# Nanobody substitutions against a Complex 1 LYR protein

The target is Complex 1 LYR protein domain-containing protein, from Euteleostomi.

Target sequence, possibly a single domain: MAASSRAQVLDLYRAMLRESKRFSAYNYRTYAVRRIRDAFRENKNVKDPVEIQTLVNKAKRDLGVIRRQA

Starting nanobody, numbered sequentially along the chain: QVQLVESGGGLVQPGGSLRLSCAASGFTFSKHSMTWVRQAPGKGPEWIATIYSNGNTDTDDSTKGRFTISRDNAKNTLYLQMTSLKPEDTALYYCAKDDLDLVGLPPPDPAYRGPGTQVTVSS

Modelled complex:
Amino acid sequence: MAASSRAQVLDLYRAMLRESKRFSAYNYRTYAVRRIRDAFRENKNVKDPVEIQTLVNKAKRDLGVIRRQA
Amino acid sequence: QVQLVESGGGLVQPGGSLRLSCAASGFTFSKHSMTWVRQAPGKGPEWIATIYSNGNTDTDDSTKGRFTISRDNAKNTLYLQMTSLKPEDTALYYCAKDDLDLVGLPPPDPAYRGPGTQVTVSS
């Protein structure tokens, strides 16, 4: 399985946190940061390569949306 | 086509209660997180609460205990039960569908929101 999948997930997580901290609305920013952390925690033990790729794809899409709005 | 229409707002005295509804169509309601947001004149949008597809909820600390989000998947309807209303709760309340796939939230400027229902808390 692509040895970079775990590293890619971590990079996407860090990018989502960084971009979400730029939201101007205080309570939304706080909530979004918390939700991002929870989402990655909920999925930290996923081992199936197909499920991991699904998570990567979802994270890439979400990061794109967050960047457009931050 | 996603449609969200809120109702149930109005004028209420301090200490009063209201139940807001959000009728949803154009998507599989039961598979999406739904969120209530409010916006007072001259202020930015304020997240209130989210209910997830599995029924779990998150509510902002400022309204926790007074506001309860719920859903009825058979009726494609989202609810916000508000109690102990205060003048500070005066705002336009609107519902939003999630657009963040992994995170399960609408973004701050949601593409899928309703026009809102006005809640005015005044003597």

All structures and binding changes here are computed predictions, and none has been confirmed by measurement.

## Trial 1: p.Pro106Tyr

Q: The binder's Pro106, in the CDR3 loop, makes a backbone hydrogen bond to target Tyr28. Is p.Pro106Tyr something we would regret ordering?

A: Probably; predicted binding gets worse. The variant has no reliable placement on the target. Proline's ring restricts the backbone, so losing it may loosen the loop. The starting design remains the reference, meaning the best design so far.

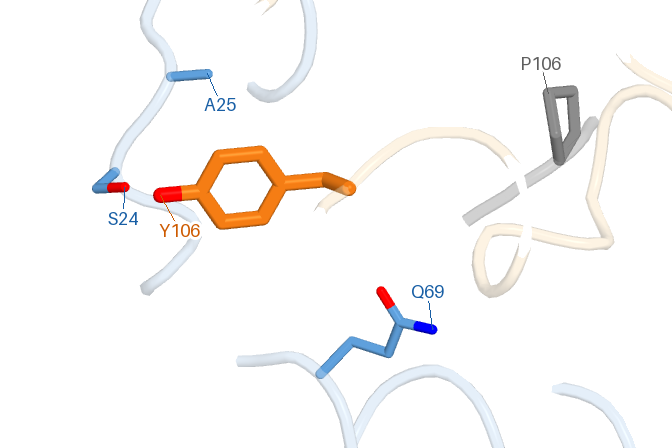
p.Pro106Tyr is overlaid on the reference pose, with the old side chain gray, the new one orange, and target Ser24, Ala25 and Gln69 blue. Each close-up shows one of several predicted models, with close polar atoms joined by dashes; the text follows the consensus of the predictions, so the two can differ.

## Trial 2: p.Pro106Leu

Q: p.Pro106Leu puts an aliphatic side chain at the same position, beside target Tyr28. Would swapping the reference for this variant improve our binder?

A: No, it is a predicted setback, with no dependable bound structure. Leucine is smaller than tyrosine and nonpolar like proline, which suggests that hydrophobicity alone cannot replace the ring.

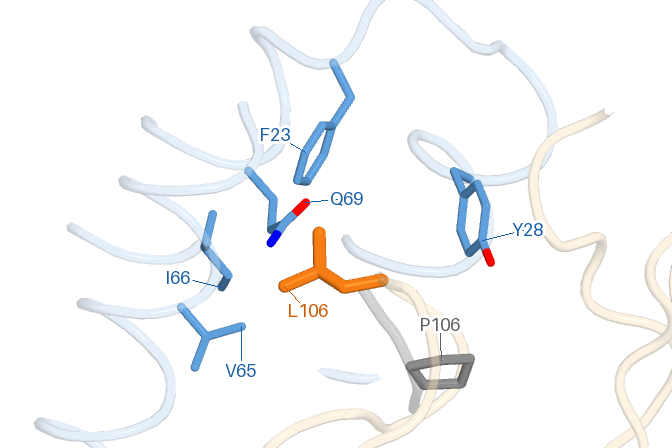
p.Pro106Leu is shown with target Phe23, Tyr28, Val65, Ile66 and Gln69.

## Trial 3: p.Val103Trp

Q: Val103 in CDR3 rests against target Arg35 and Ile36 and makes backbone hydrogen bonds to Arg35 and Asp62. Does p.Val103Trp affect binding?

A: It seems to: modelled binding weakens, and the binder's position becomes uncertain. Valine reaches between target helices, where a bulky indole probably cannot fit without displacing the bonded backbone. Val103 stays.

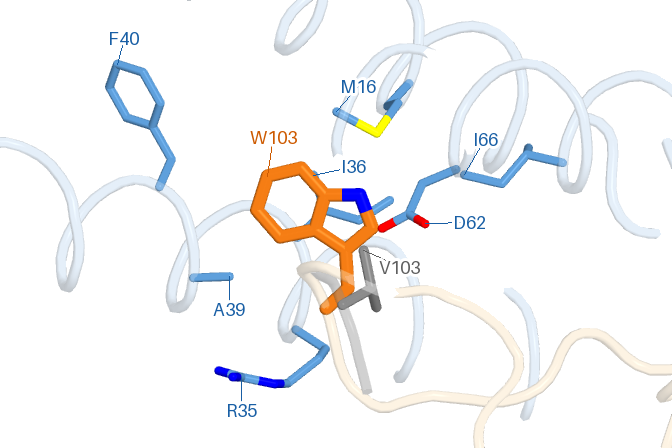
p.Val103Trp appears among target residues including Arg35, Ile36, Phe40 and Asp62.

## Trial 4: p.Leu102Tyr

Q: Leu102 in CDR3 touches target Phe40, Lys58 and Ala59, with a backbone hydrogen bond to Asp62. Would p.Leu102Tyr disrupt binding?

A: No, it enhances predicted binding and becomes the reference. Tyrosine keeps those contacts and also reaches target Met16, Ala39, Asn43 and Leu55, hydrogen bonding to Asn43 and the backbone of Ala39. Next door, binder Asp101 gains a salt bridge with target Arg61. The ring likely fills space that leucine leaves empty, while its hydroxyl finds polar partners at the pocket's edge.

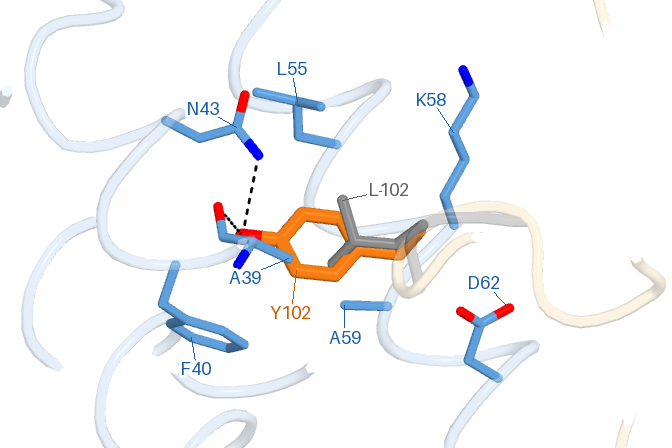
p.Leu102Tyr is shown with target Ala39, Phe40, Asn43, Leu55, Lys58, Ala59 and Asp62.

## Trial 5: p.Pro106Ala

Q: Does p.Pro106Ala, which shrinks the CDR3 residue whose backbone bonds to target Tyr28, cost us anything?

A: Yes, computed binding falls, and no convincing complex emerges. Alanine is too small for crowding to be a likely cause, so the result points toward proline's control of backbone shape.

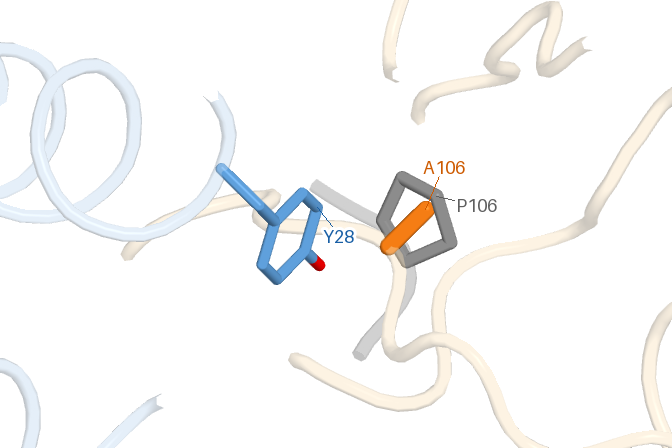
p.Pro106Ala is drawn beside target Tyr28.

## Trial 6: p.Pro106Tyr with Tyr102

Q: Binder Pro106 still bonds to target Tyr28 now that the reference carries Tyr102. Would we regret ordering p.Pro106Tyr in this background?

A: Probably; predicted binding is far worse, and the variant cannot be placed with confidence. The better-filled pocket at position 102 apparently does not make up for losing this proline, which is retained.

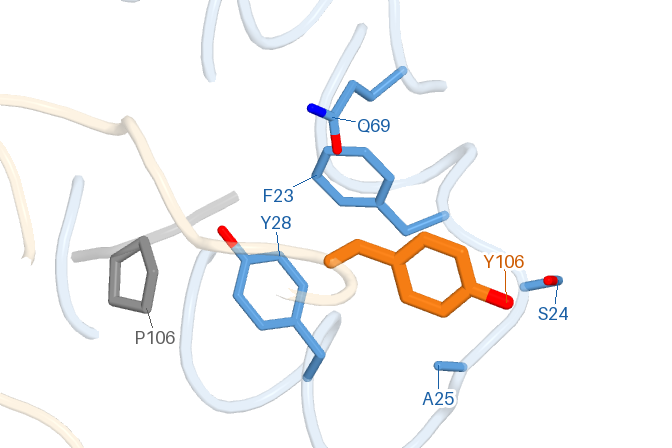
p.Pro106Tyr is overlaid on the reference pose near target Phe23, Ser24, Ala25, Tyr28 and Gln69.

## Trial 7: p.Leu105Arg

Q: Leu105 in CDR3 lies against target Tyr31, Ala32 and Arg35. Would switching to the p.Leu105Arg variant be an improvement?

A: No, it is a large predicted setback, leaving no trustworthy binding arrangement. Arginine would bring a positive charge onto a largely nonpolar contact beside target Arg35, so both charge burial and repulsion are plausible costs.

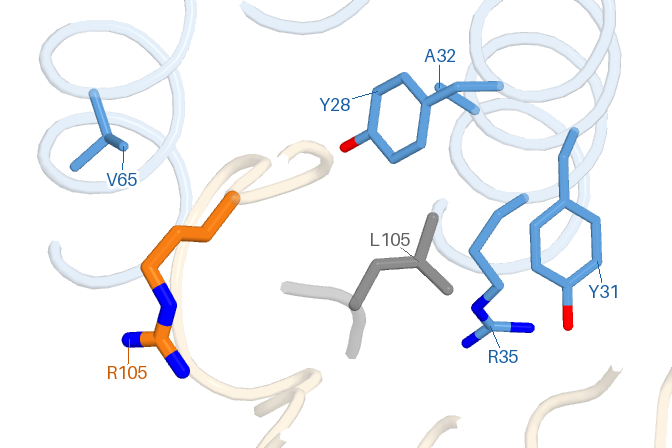
p.Leu105Arg is overlaid on the reference pose with target Tyr28, Tyr31, Ala32, Arg35 and Val65.

## Trial 8: p.Leu100Met

Q: Leu100 in CDR3 sits on target Asp62, Val65 and Ile66. Does p.Leu100Met change how well the nanobody binds?

A: It does not appear to in the prediction, so the reference keeps leucine. Methionine touches the same residues. Elsewhere, binder Val103 gains contact with target Asp62, while binder Asp101 loses its salt bridge with target Arg61. A flexible hydrophobic chain of similar size seems to do leucine's job.

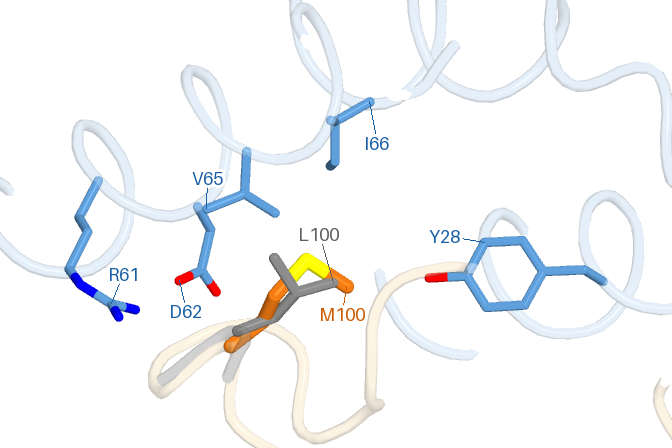
p.Leu100Met is shown with target Tyr28, Arg61, Asp62, Val65 and Ile66.

## Trial 9: p.Pro107Ala

Q: Pro107 in CDR3 presses against target Val65 and Gln69. Would p.Pro107Ala disrupt binding?

A: No, computed binding improves, and Ala107 joins Tyr102 in the reference. Alanine only grazes target Tyr28, Val65 and Gln69, and binder Asp99 loses its backbone hydrogen bond and salt bridge to target Arg61. The contacts therefore do not explain the gain. Possibly, freeing the middle of a run of prolines lets the loop settle with less strain.

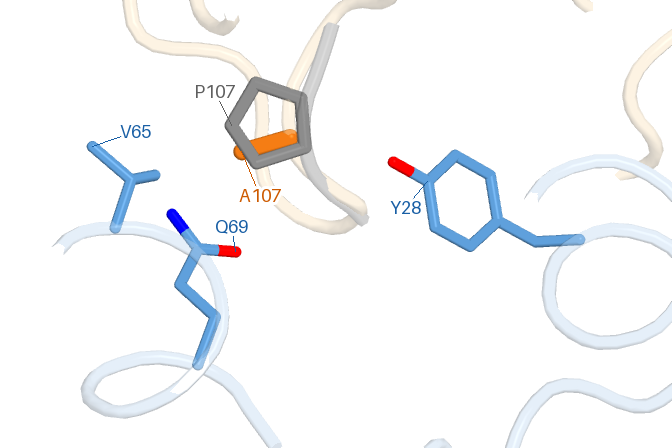
p.Pro107Ala appears with target Tyr28, Val65 and Gln69.

## Trial 10: p.Asp109Gln

Q: Asp109 in CDR3 makes a backbone hydrogen bond to target Gln69. Does p.Asp109Gln cost any binding?

A: No cost is predicted; binding holds, and the reference is unchanged. Glutamine keeps the same bond. Because the contact runs through the backbone, removing the side chain's charge probably matters little.

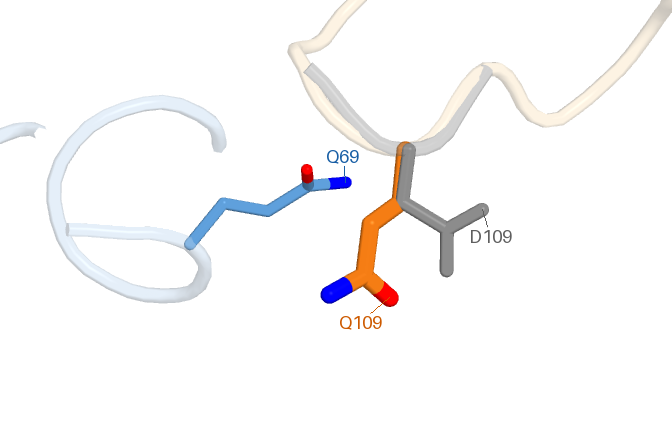
p.Asp109Gln is drawn beside target Gln69.

## Trial 11: p.Asn56Arg

Q: Asn56, in the binder's CDR2 loop, has no consistent contact with the target. Is p.Asn56Arg an order we would regret?

A: Not really; expected binding is about the same, and Asn56 stays. Arginine forms a salt bridge with target Glu42 but also approaches the positive charge of target Arg35. The attraction and repulsion may roughly cancel.

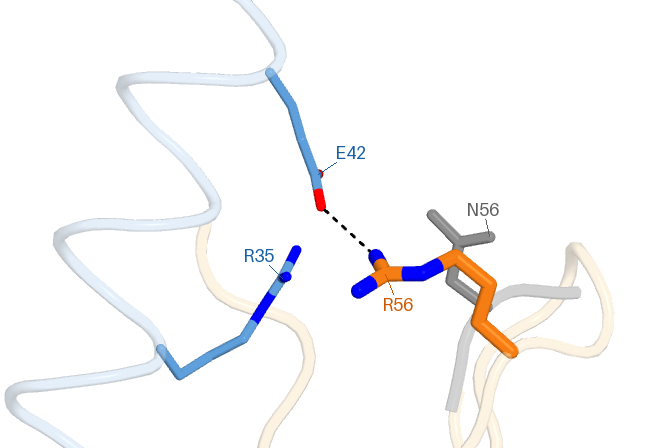
p.Asn56Arg is shown with target Arg35 and Glu42.

## Trial 12: p.Pro108Asn

Q: Pro108 in CDR3 nestles against target Phe23, Tyr28 and Gln69. Would trading the reference for the p.Pro108Asn variant help?

A: No, the prediction is a major setback. Asparagine hydrogen bonds to target Tyr28 and Gln69 and still leans on Gln69, but the aromatic packing disappears and the binder shifts. Binder Pro45 and Asp60 now touch target Tyr28 and Asn27, respectively, and binder Asp98 forms a salt bridge with target Arg35. Meanwhile, binder Tyr52 leaves target Arg35, and binder Leu100 leaves target Asp62 and Val65. The added contacts apparently cannot replace a nonpolar ring seated against aromatic side chains.

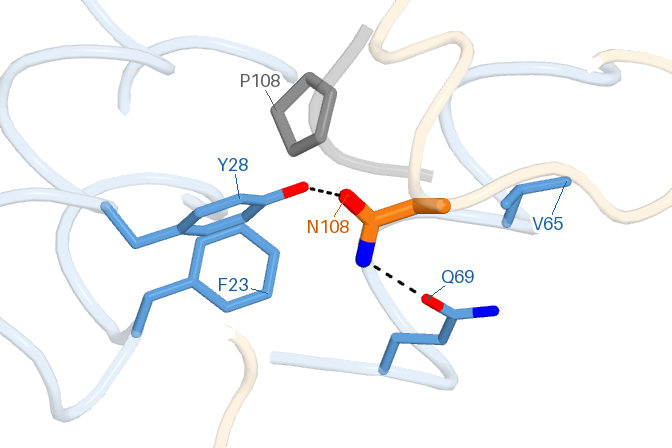
p.Pro108Asn is shown with the reference binder overlaid on the variant's pose, near target Phe23, Tyr28, Val65 and Gln69.

## Trial 13: p.Leu100Ile

Q: p.Leu100Ile exchanges the CDR3 leucine on target Asp62, Val65 and Ile66 for its isomer. Does that affect binding?

A: It seems to: predicted binding weakens sharply, with no well-defined complex. Since methionine is tolerated, shape is the likely issue. Isoleucine branches right next to the backbone, which may distort the loop or crowd the target helix.

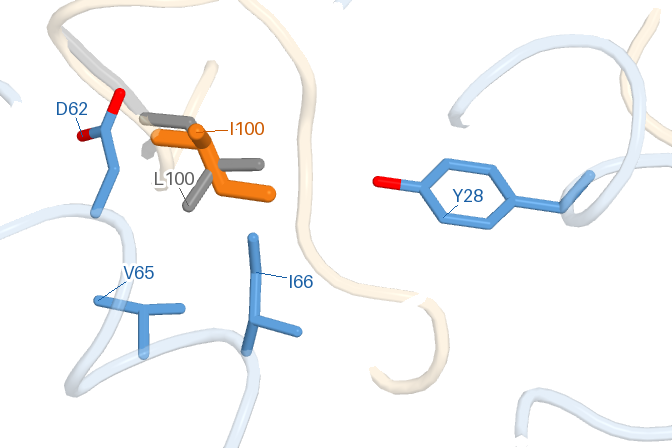
p.Leu100Ile appears with target Tyr28, Asp62, Val65 and Ile66.

## Trial 14: p.Asp101Tyr

Q: Asp101 in CDR3 touches target Lys58, forms a salt bridge with Arg61 and makes a backbone hydrogen bond to Asp62. Would p.Asp101Tyr disrupt binding?

A: Yes, modelled binding is severely disrupted, and the docking position is unresolved. Tyrosine removes a negative charge that probably suits the target's neighbouring lysine and arginine, and its bulk may add to the cost.

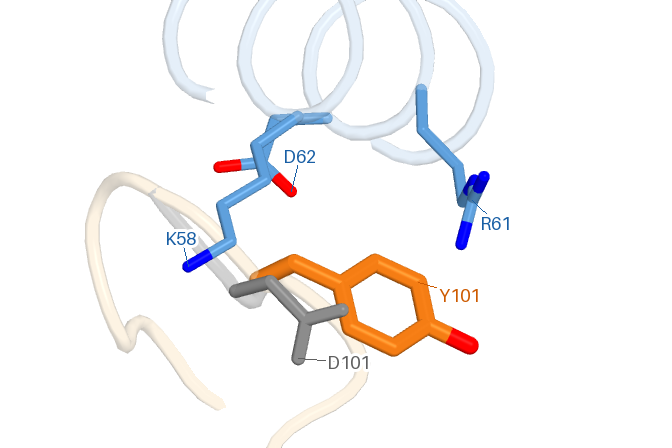
p.Asp101Tyr is drawn with target Lys58, Arg61 and Asp62.

## Trial 15: p.Leu105Asn

Q: In the current reference, binder Leu105 contacts target Ala32 and Arg35. Does p.Leu105Asn cost us anything?

A: Yes, a great deal of predicted binding is lost, and the variant has no reliable placement. Neutral asparagine fares poorly, as charged arginine does, so the shared problem is probably the loss of leucine's hydrophobic surface.

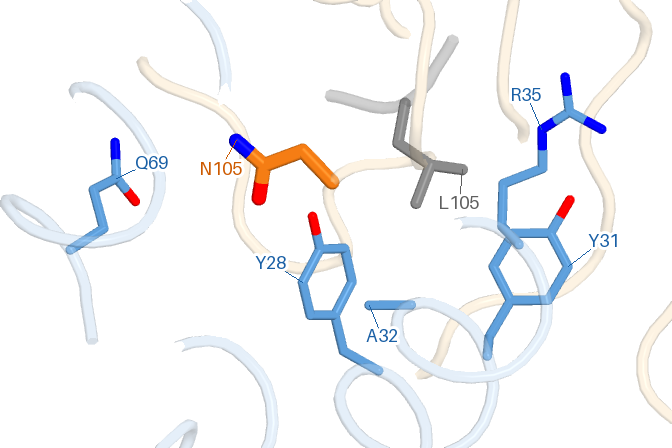
p.Leu105Asn is overlaid on the reference pose with target Tyr28, Tyr31, Ala32, Arg35 and Gln69.

## Trial 16: p.Tyr52Gln

Q: Tyr52 in CDR2 rests on target Arg35. Would we regret ordering p.Tyr52Gln?

A: No, it greatly improves predicted binding, and Gln52 enters the reference. Glutamine keeps the Arg35 contact, and the gains lie elsewhere. Binder Trp47 meets target Asn27, binder Asp58 makes a backbone hydrogen bond to target Tyr31, and binder Tyr102 regains contact with target Met16. A slimmer, more flexible side chain may let the surrounding binder surface sit closer.

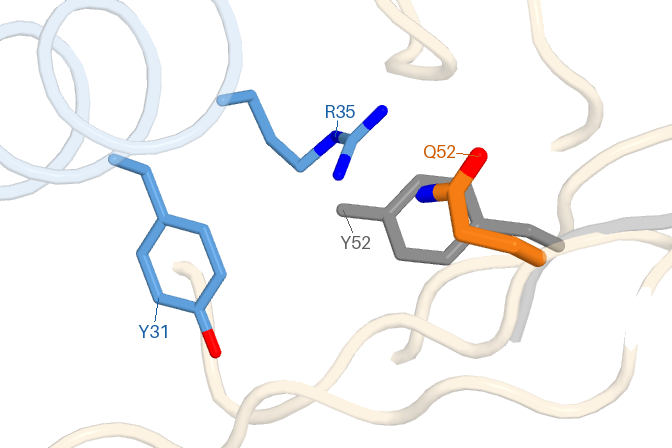
p.Tyr52Gln is shown with target Tyr31 and Arg35.

## Trial 17: p.Leu100Phe

Q: Binder Leu100 still covers target Asp62, Val65 and Ile66. Would the p.Leu100Phe variant improve on the reference?

A: No, it is a computed setback. Phenylalanine touches the same residues, while binder Thr50 gains contact with target Tyr31 and binder Asn56 hydrogen bonds to target Glu42. However, backbone hydrogen bonds disappear from binder Ile48 and Asp60 to target Tyr31, and from binder Asp109 to target Gln69. The larger ring may nudge the binder out of alignment.

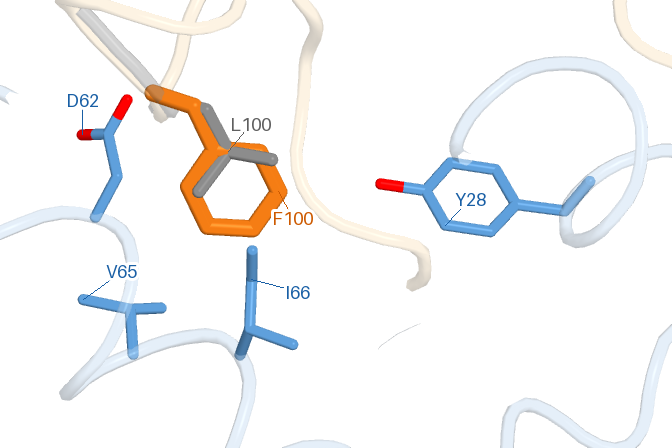
p.Leu100Phe appears with target Tyr28, Asp62, Val65 and Ile66.

## Trial 18: p.Gly104Tyr

Q: Gly104 in CDR3 only brushes target Arg35. Does p.Gly104Tyr affect binding?

A: It seems to: predicted binding is far weaker, with no credible bound structure. Glycine fits tight spaces and permits backbone angles that other residues resist. Either property could matter here, and this substitution does not distinguish them.

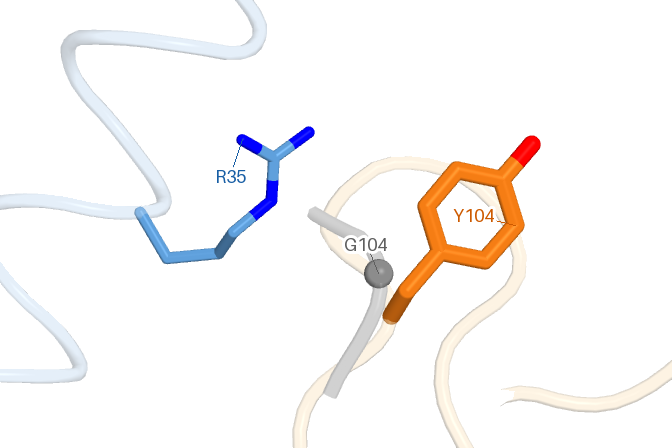
p.Gly104Tyr is drawn beside target Arg35.

## The best design

The reference from trial 16 ranks highest. It carries p.Tyr52Gln, p.Leu102Tyr and p.Pro107Ala, has a confidently modelled interface, and is predicted to bind far better than the starting nanobody.

Final sequence: QVQLVESGGGLVQPGGSLRLSCAASGFTFSKHSMTWVRQAPGKGPEWIATIQSNGNTDTDDSTKGRFTISRDNAKNTLYLQMTSLKPEDTALYYCAKDDLDYVGLPAPDPAYRGPGTQVTVSS

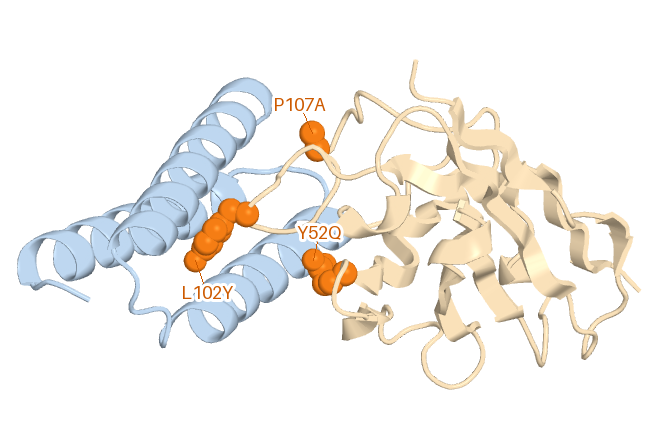
The whole final complex shows the target in pale blue, the binder in pale orange, and side chains that differ from the start as orange spheres.

## What this target wants from a binder

The predictions favor an interface carried mainly by CDR3. At binder position 102 they prefer tyrosine to leucine, probably for its reach toward target Met16, Ala39 and Leu55, since its side-chain hydrogen bonds do not persist in the final model. They also favor acidic Asp101 beside target Arg61, compact Val103 against target Ile36, and hydrophobic Leu105 on target Tyr31, Ala32 and Arg35. Position 100 accepts leucine or methionine.

Loop shape appears important too. The models favor keeping binder Gly104, Pro106 and Pro108, yet prefer alanine at 107, so each proline needs to be judged separately. Position 109 bonds through its backbone and takes aspartate or glutamine. Outside CDR3, glutamine is favored over tyrosine at 52, while binder Trp47, Ile48, Ala49, Asp58 and Asp60 hold the target's Asn27 and Tyr31 region, though their side-chain preferences are untested.

The predictions argue against large aromatics at 100, 101, 103 and 104, isoleucine at 100, polar replacements at 105 and 108, and losing the proline at 106. An added hydrogen bond or salt bridge does not by itself improve predicted binding, especially when it sacrifices nonpolar packing or brings like charges together.